The target is an ABM domain-containing protein from Chloroflexota.

Target sequence: MISLHVYFNPKSGHEKSLENGISEKWITAMAKQKGFLKAVLLKKFEDSSLIKAGGKTPENVFEVISYWNSEEERLAWVAKPIHDQVFNPLIEISEEVSFTLQNVKHVWKF

Starting binder, a nanobody (VHH), numbered sequentially along its chain: QVQLQESGGGLVQAGGSLRLTCALSERLSSNYALGWFRQPPGKEREFVASLYGSRSITHYTDSVKGRFTISRDNAENTLYLQMNSLKTEDTAVYYCAASRSAVGRKEKNYDYWGQGTQVTVSS

Structure prediction before any mutation:
Amino acid sequence: MISLHVYFNPKSGHEKSLENGISEKWITAMAKQKGFLKAVLLKKFEDSSLIKAGGKTPENVFEVISYWNSEEERLAWVAKPIHDQVFNPLIEISEEVSFTLQNVKHVWKF
Amino acid sequence: QVQLQESGGGLVQAGGSLRLTCALSERLSSNYALGWFRQPPGKEREFVASLYGSRSITHYTDSVKGRFTISRDNAENTLYLQMNSLKTEDTAVYYCAASRSAVGRKEKNYDYWGQGTQVTVSS
Repeated sequence: MISLHVYFNPKSGHEKSLENGISEKWITAMAKQKGFLKAVLLKKFEDSSLIKAGGKTPENVFEVISYWNSEEERLAWVAKPIHDQVFNPLIEISEEVSFTLQNVKHVWKF
Repeated sequence: QVQLQESGGGLVQAGGSLRLTCALSERLSSNYALGWFRQPPGKEREFVASLYGSRSITHYTDSVKGRFTISRDNAENTLYLQMNSLKTEDTAVYYCAASRSAVGRKEKNYDYWGQGTQVTVSS
């Protein structure tokens, strides 16, 4: 099991349209894919609240974490035309998009 | 390992044009971002332009919009920067760069770099 972490900074005036495009288009298509397990859409804390809590301010406004059974299945999704159809519009309204991958070592349920 | 090699720099008069070329050692997938950065004399390296995806999604710094065009030729594994209406403030060392993991303006997100080519714009 792996996690894909995608970080987004929207262009000025595009925060809401980016959030909607992530949830209504990109994640909706991703959720139909073989090997998809779950996803979480995160938005950074308001900067003043984060500073008060003693946290480091992230450089991204949004983070999407998706969990996949395997990297092979994630790459199969990335190779499909529908991936670019739903993801490229997000890039167009963003100043920055980046990603990283991690291995899921253990999951705790309580 | 991707290797990048710039060429096409030189001396040009203001108002002139140059086309920079970046040769890539291998064909990159559409999931790579390709970019041009420049370092003016005595200044930090700055973003110029980037290109992403099969439909060539582009980003430009404001000072070059309408004058510079980033493009690529996948058959030749080549990235281009067409520079028109050159100004003396365009004088810099120009670098091509590639990223596997990001699309955007941030230098720190580019993993592979060329050695640079000098562009000098005289008045």

All structures and binding changes here are a computational model's predictions, not observations.

## Variant 1: CDR3

What does the binder mutation A102V do to binding?

Prediction: Binding becomes much weaker. The binder's A102 rests against S98 in a target strand. With valine, the model cannot place the binder reliably, so the cause is uncertain; a branched side chain may be hard to accommodate here.

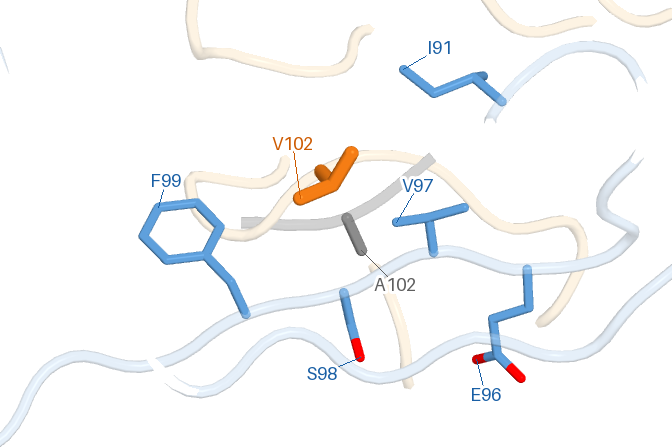
A102V near target V97, S98 and F99, with the old side chain gray, the new one orange and target residues blue. These views use one predicted model apiece and draw its polar contacts as dashes; the text follows the consensus of the predictions, so the two can differ.

## Variant 2: CDR2

Does S54R + I57V push affinity up or down?

Prediction: Up, and both mutations enter the running best. S54 only grazes the target's D84, whereas the long, positive R54 forms a salt bridge with it, hydrogen-bonds to the target's V78 backbone and lies against A79. V57 keeps isoleucine's contacts with target N88, I91 and E92. Arginine looks the likelier contributor, though neither mutation is tested alone.

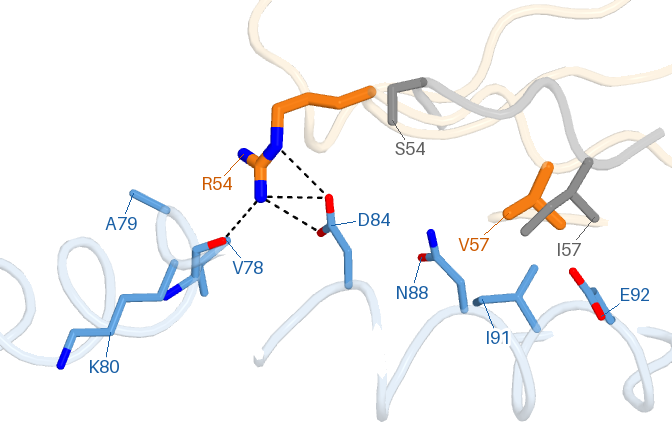
S54R + I57V with target V78, A79, D84, N88, I91 and E92.

## Variant 3: CDR3

Would you expect A102V + G104S to help the binder engage?

Prediction: No, it should hinder engagement. V102 leaves the target's S98 for I91, V97 and F99, and S104 adds a hydrogen bond to target E96. Meanwhile, binder S101 loses its backbone hydrogen bond to F99, and binder R105 loses its salt bridge to target E95 and approaches the like-charged K11. The loop seems to shift at a cost.

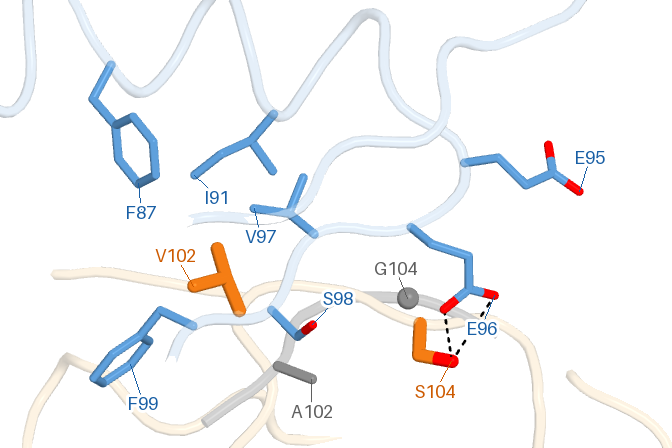
A102V + G104S with target I91 and E95 through F99.

## Variant 4: CDR3

After A102V alone, now on the running best, how well does the binder bind?

Prediction: Probably less well. Valine again trades the target's S98 for hydrophobic neighbours: F87, I91, V97 and F99. Binder S101 and R105 lose backbone hydrogen bonds to target F99 and E96, respectively. The added packing apparently cannot pay for disturbing the loop's pairing with the strand.

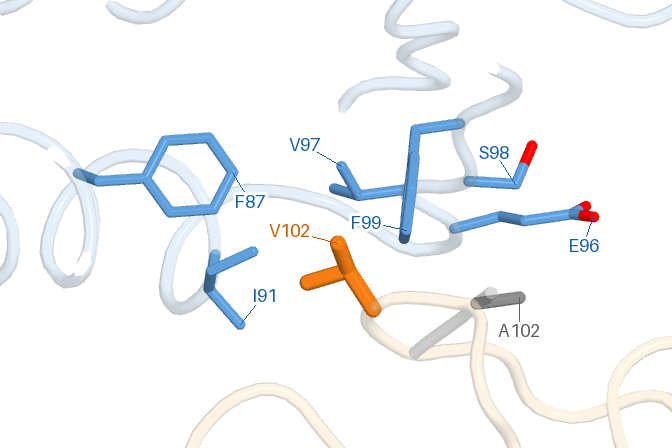
A102V with target F87, I91, V97, S98 and F99.

## Variant 5: CDR2 and CDR3

Compared with the running best, does H59W + R100K improve binding?

Prediction: No, binding declines sharply. The binder's H59 hydrogen-bonds to the backbone of target I91 and S94; tryptophan keeps only the packing against I91. Binder position 100 skims target F99 as either arginine or lysine. The lost hydrogen bonds are the more visible explanation, but the mutations are not separated.

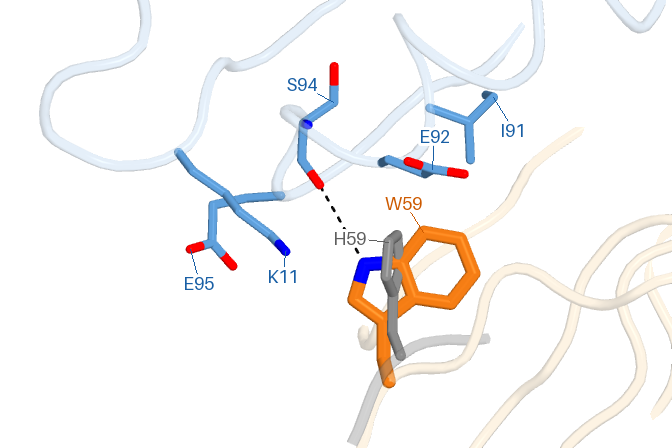
H59W with target I91, E92, S94 and E95.

## Variant 6: CDR2 and CDR3

Does the binder attach better after R55M + S101T?

Prediction: No, less well. T101 preserves serine's backbone hydrogen bond to target F99 and adds packing there. M55 gives up arginine's faint contact with target D84. Removing a positive charge near that aspartate may matter, but the contacts offer no clear explanation.

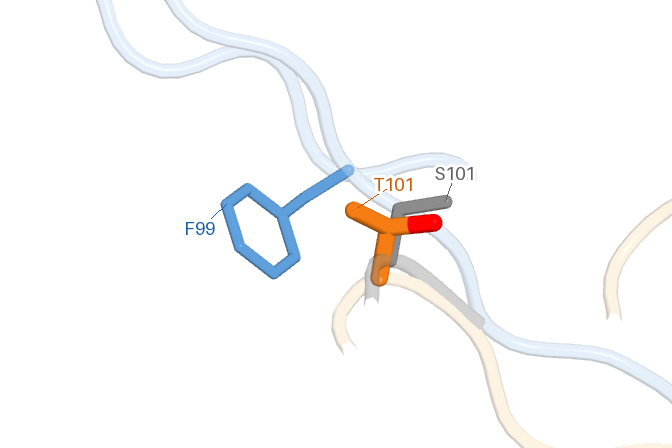
S101T beside target F99.

## Variant 7: CDR2

What consequence does R54Q + H59R have for binding?

Prediction: Binding weakens. Neutral Q54 loses all of arginine's contacts with target V78, A79 and D84. R59 keeps histidine's hydrogen bonds to the target backbone at I91 and S94 and adds E95, though it no longer packs against I91. The loss at 54 plausibly outweighs any gain at 59.

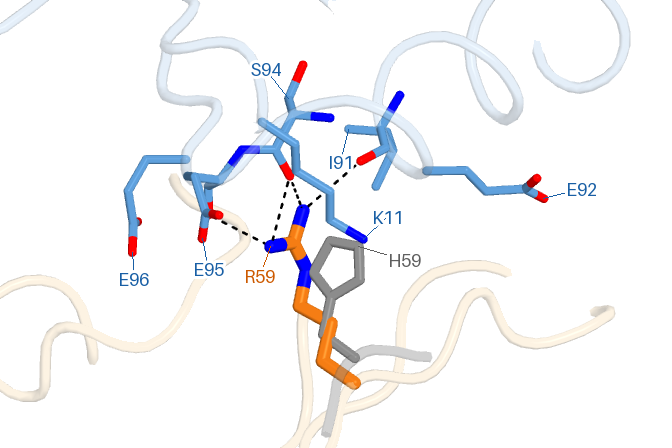
H59R with target I91, S94 and E95.

## Variant 8: CDR3

Which way does S101Q + R105V move affinity?

Prediction: Far down. In the running best, S101 pairs with the target's F99 backbone, while R105 makes a salt bridge to target E95 and a backbone hydrogen bond to E96. Valine cannot form that salt bridge, but the variant has no trustworthy modelled position, so the cause remains open.

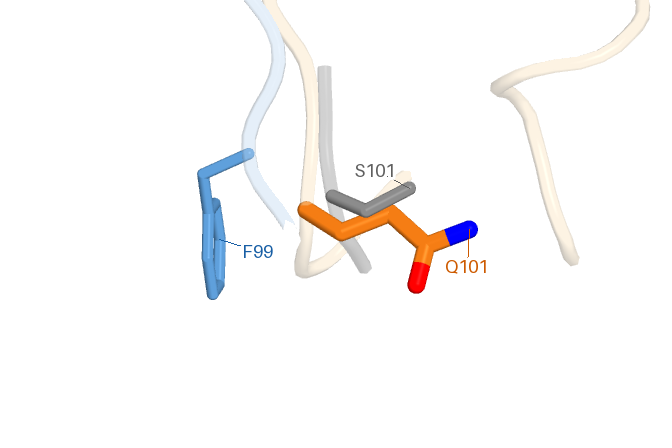
S101Q near target F99.

## Variant 9: CDR2 and CDR3

Should R55E + V103G help the binder engage the target?

Prediction: No, it should hinder engagement greatly. G103 keeps valine's backbone hydrogen bond to target V97 but has no side chain to lay against I91, and binder S101 loses its bond to target F99. E55 reverses a charge that lay near the target's acidic D84. A looser loop, charge repulsion or both could be responsible.

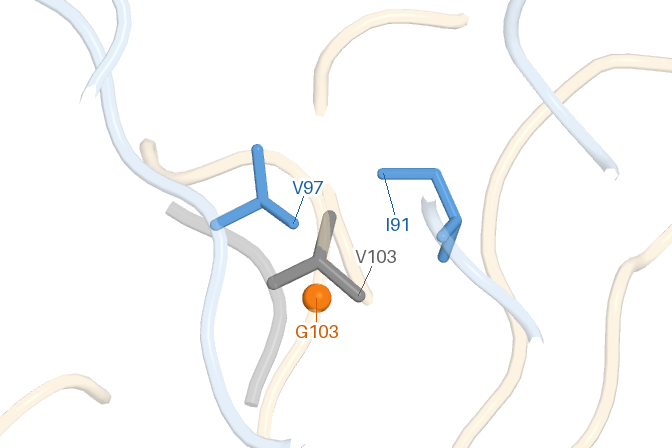
V103G with target I91 and V97.

## Variant 10: CDR3

How well does the binder bind after R100M + K106D?

Prediction: Probably far less well. Binder position 100 still only brushes target F99. D106 keeps lysine's backbone hydrogen bond to target E96 but loses the packing and brings a negative charge close to target E59. Binder K108 also loses its salt bridge to E59. This acidic patch likely repels aspartate.

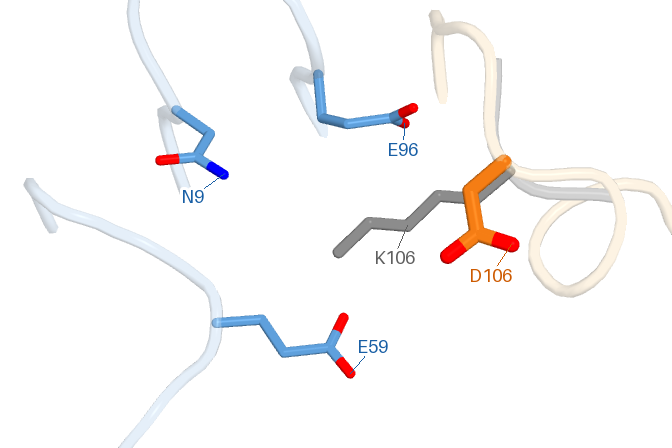
K106D with target N9, E59 and E96.

## Variant 11: CDR3

Does G104S alone improve on the running best?

Prediction: Yes, binding improves, and S104 is carried forward. Glycine hardly reaches target E95 and E96; serine, with its small hydroxyl-bearing side chain, hydrogen-bonds to E96 and packs against it. Binder K106 gains a salt bridge to that glutamate, although binder R105 loses its backbone bond there. This suggests that valine was the liability in variant 3.

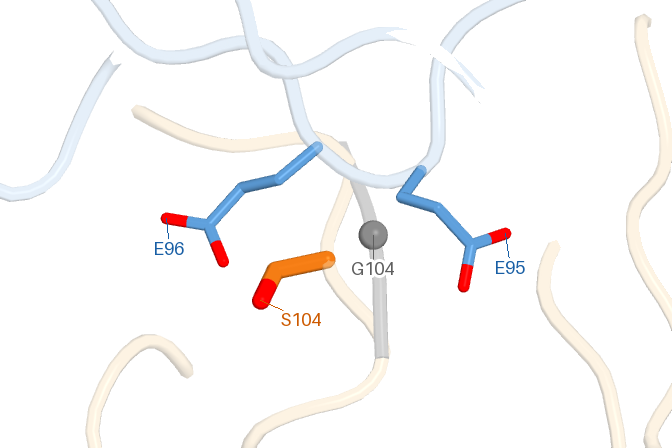
G104S with target E95 and E96.

## Variant 12: CDR3

After V103Q, does the binder attach better than before?

Prediction: No, about as before, so the running best keeps valine. Q103 retains the backbone hydrogen bond to target V97 and packs against V97 instead of I91. Binder S101 loses its backbone bond to target F99, while binder A102 gains one to V97. These exchanges seem to cancel.

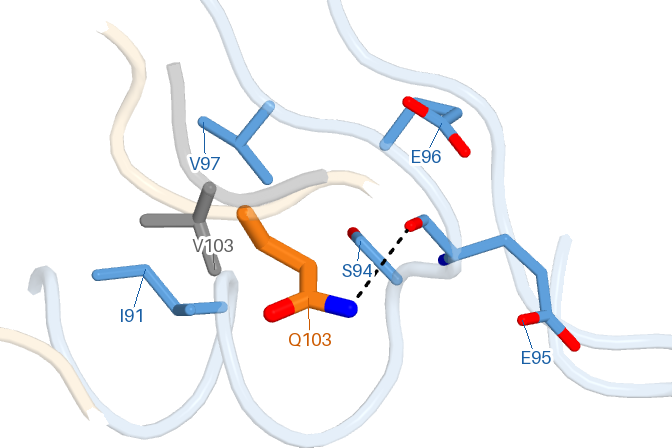
V103Q with target I91, E96 and V97.

## Variant 13: CDR3

What effect does S101G have on binding?

Prediction: Binding becomes weaker. Glycine keeps the backbone hydrogen bond to target F99, yet other contacts fade: binder N31 leaves F99, and binder S104 and K106 lose their packing and salt bridge, respectively, with target E96. Serine may help hold the loop in shape.

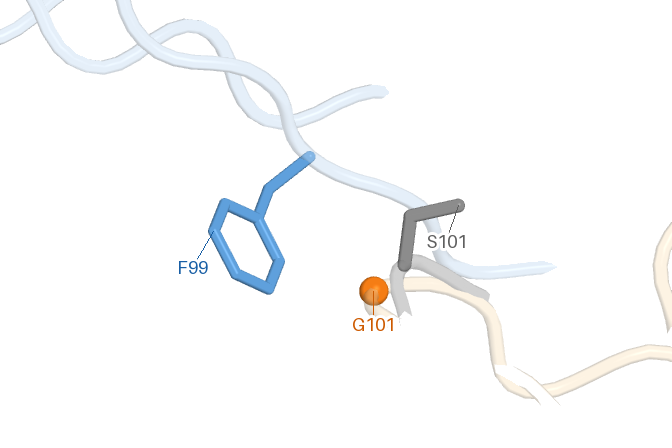
S101G beside target F99.

## Variant 14: CDR3

Does A102T raise or lower affinity?

Prediction: It lowers it greatly. Threonine abandons alanine's contact with target S98 to pack against I91 and V97, with a backbone hydrogen bond to V97. As with valine, binder S101 loses its bond to target F99. Both side chains branch close to the backbone, which may force the same unfavorable shift.

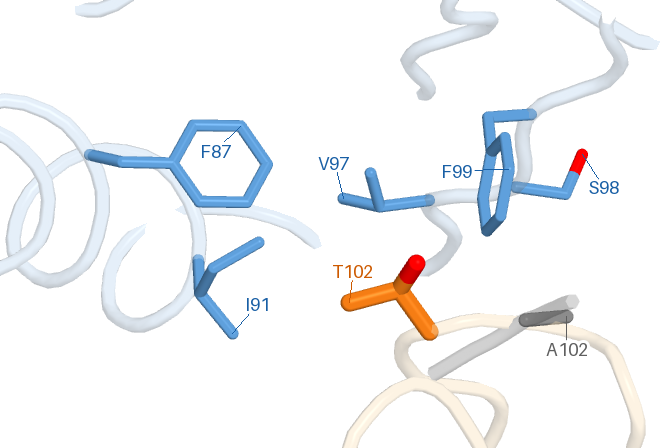
A102T with target I91, V97, S98 and F99.

## Variant 15: CDR1

Would you expect N31T + A33D to aid engagement?

Prediction: No, it should be a major hindrance. N31 packs against target F99, whereas T31 only grazes F99 and V78. Binder position 33 has no lasting target contact before or after. Aspartate might disturb the binder's own loops, but the contacts alone hardly explain so large a drop.

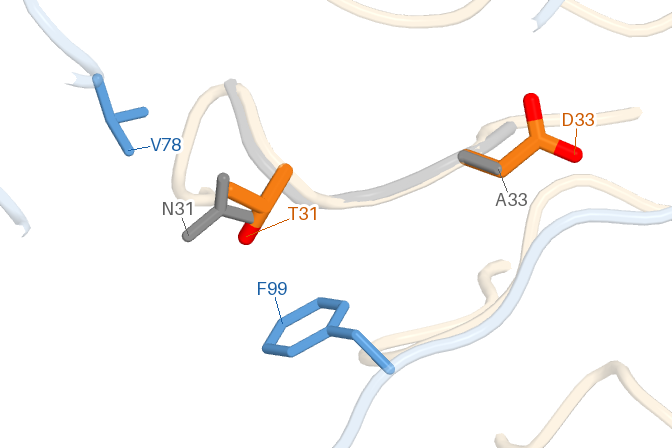
N31T + A33D with target V78 and F99.

## Variant 16: CDR1 and CDR3

With N31V + A102Y, how well does the binder bind?

Prediction: Probably much less well. The large Y102 keeps target S98 and adds V6, F87, V97 and F99. However, V31 loses asparagine's contact with F99, and binder S104 and K106 loosen their hold on target E96. Either mutation could be at fault; touching more of the target guarantees nothing.

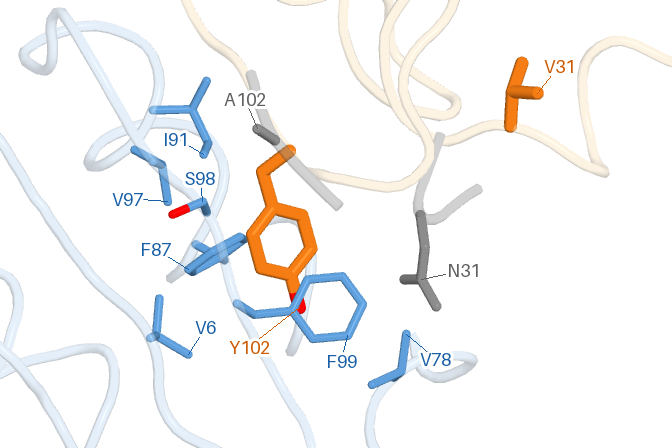
N31V + A102Y with target V6, F87, V97, S98 and F99.

## Variant 17: CDR2 and CDR3

Is R54N + A102S an improvement over the running best?

Prediction: No, binding falls steeply. Short, neutral N54 loses arginine's contacts with target V78, A79 and D84, as glutamine did. The more polar S102 only skims target V97 and S98, where alanine sat against S98. Both losses may contribute.

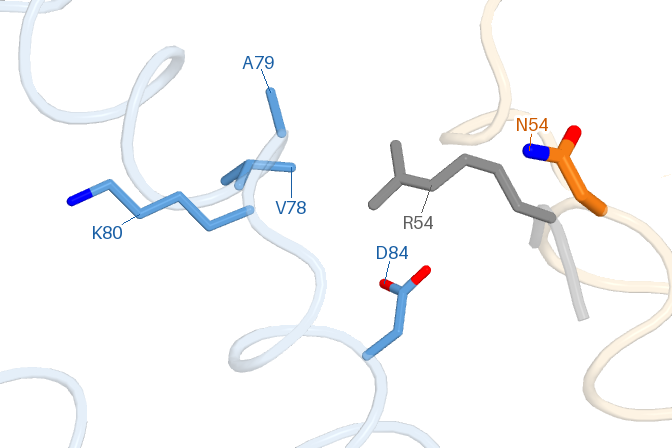
R54N with target V78, A79, K80 and D84.

## Variant 18: CDR3

Does R100Y make the binder attach better?

Prediction: No, it attaches less well. Both side chains scarcely meet target F99, so the effect is probably indirect. Binder N31 leaves F99, and the S104 packing and K106 salt bridge with target E96 disappear, although binder R105 regains a backbone bond there.

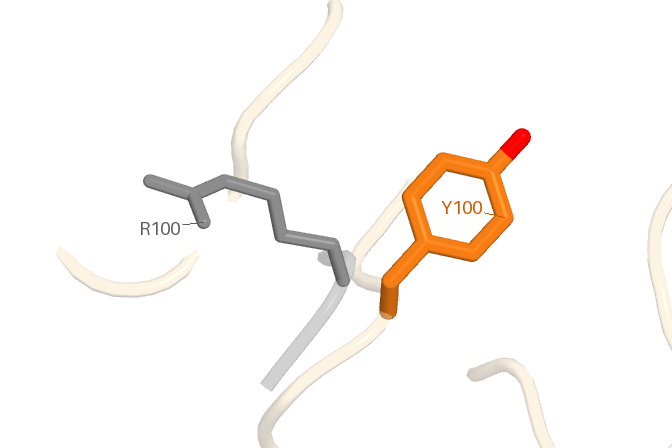
R100Y, with no target residue close enough to be drawn.

## Variant 19: CDR2 and CDR3

What does H59R + N109R do to binding?

Prediction: Binding becomes stronger, and both mutations are kept. Binder R59 extends histidine's hydrogen bonding from the backbone of target I91 to S94 and E95 as well. Where N109 made a hydrogen bond to target E96, R109 packs against it and forms salt bridges with both E96 and the target's E59. Binder R105 and K106 lose their salt bridges, apparently an affordable exchange. Neither mutation can be credited alone.

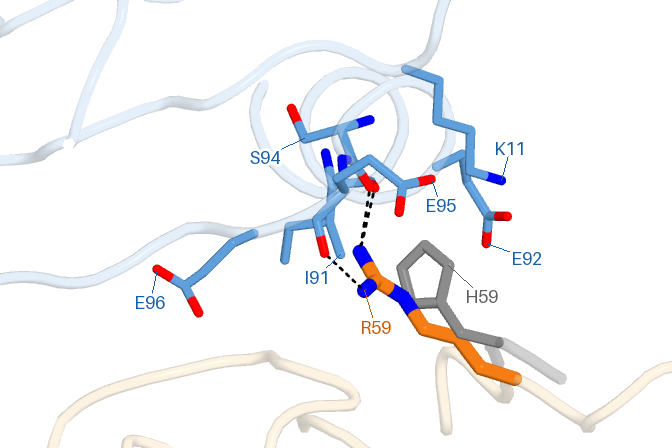
H59R with target I91, S94, E95 and E96.

## The overall best

The overall best carries S54R + I57V + H59R + G104S + N109R. It is predicted to bind far better than the start, with a confidently modelled interface.

Final sequence: QVQLQESGGGLVQAGGSLRLTCALSERLSSNYALGWFRQPPGKEREFVASLYGRRSVTRYTDSVKGRFTISRDNAENTLYLQMNSLKTEDTAVYYCAASRSAVSRKEKRYDYWGQGTQVTVSS

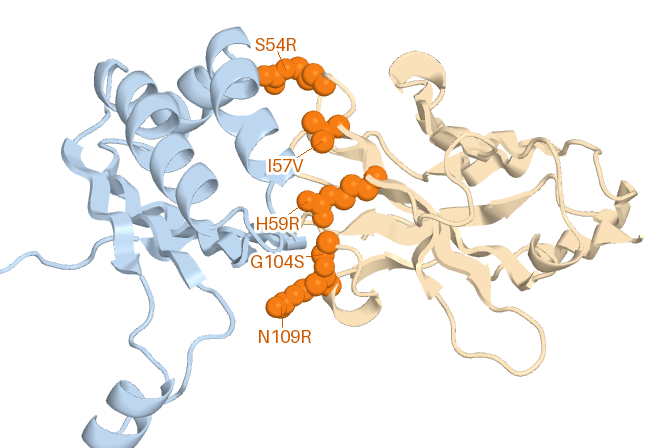
The final complex, with the target pale blue, the binder pale orange and the side chains that differ from the start as orange spheres.

## What does this target want from a binder?

The predictions favor a CDR3 that pairs with the target's strand, through backbone hydrogen bonds from binder S101 to target F99 and from binder V103 to target V97. Between them they favor a small alanine at 102, where valine and threonine add packing but seem to displace the loop. Binder position 103 accepts valine or glutamine, and serine at 104 supplies a hydrogen bond to target E96.

They also favor long, positive side chains facing acidic and backbone groups: binder R54 at target D84, R109 at target E59 and E96, and R59 along the target backbone at I91, S94 and E95. Binder Y52 and V57 provide hydrophobic cover for the target helix around I91, while binder N31 rests on target F99.

The predictions argue against branching at binder position 102, glycine at 101 and tyrosine at 100. With less certainty, because these mutations come in pairs, they also disfavor acidic residues at 55 and 106, tryptophan at 59, and replacing N31 or R54.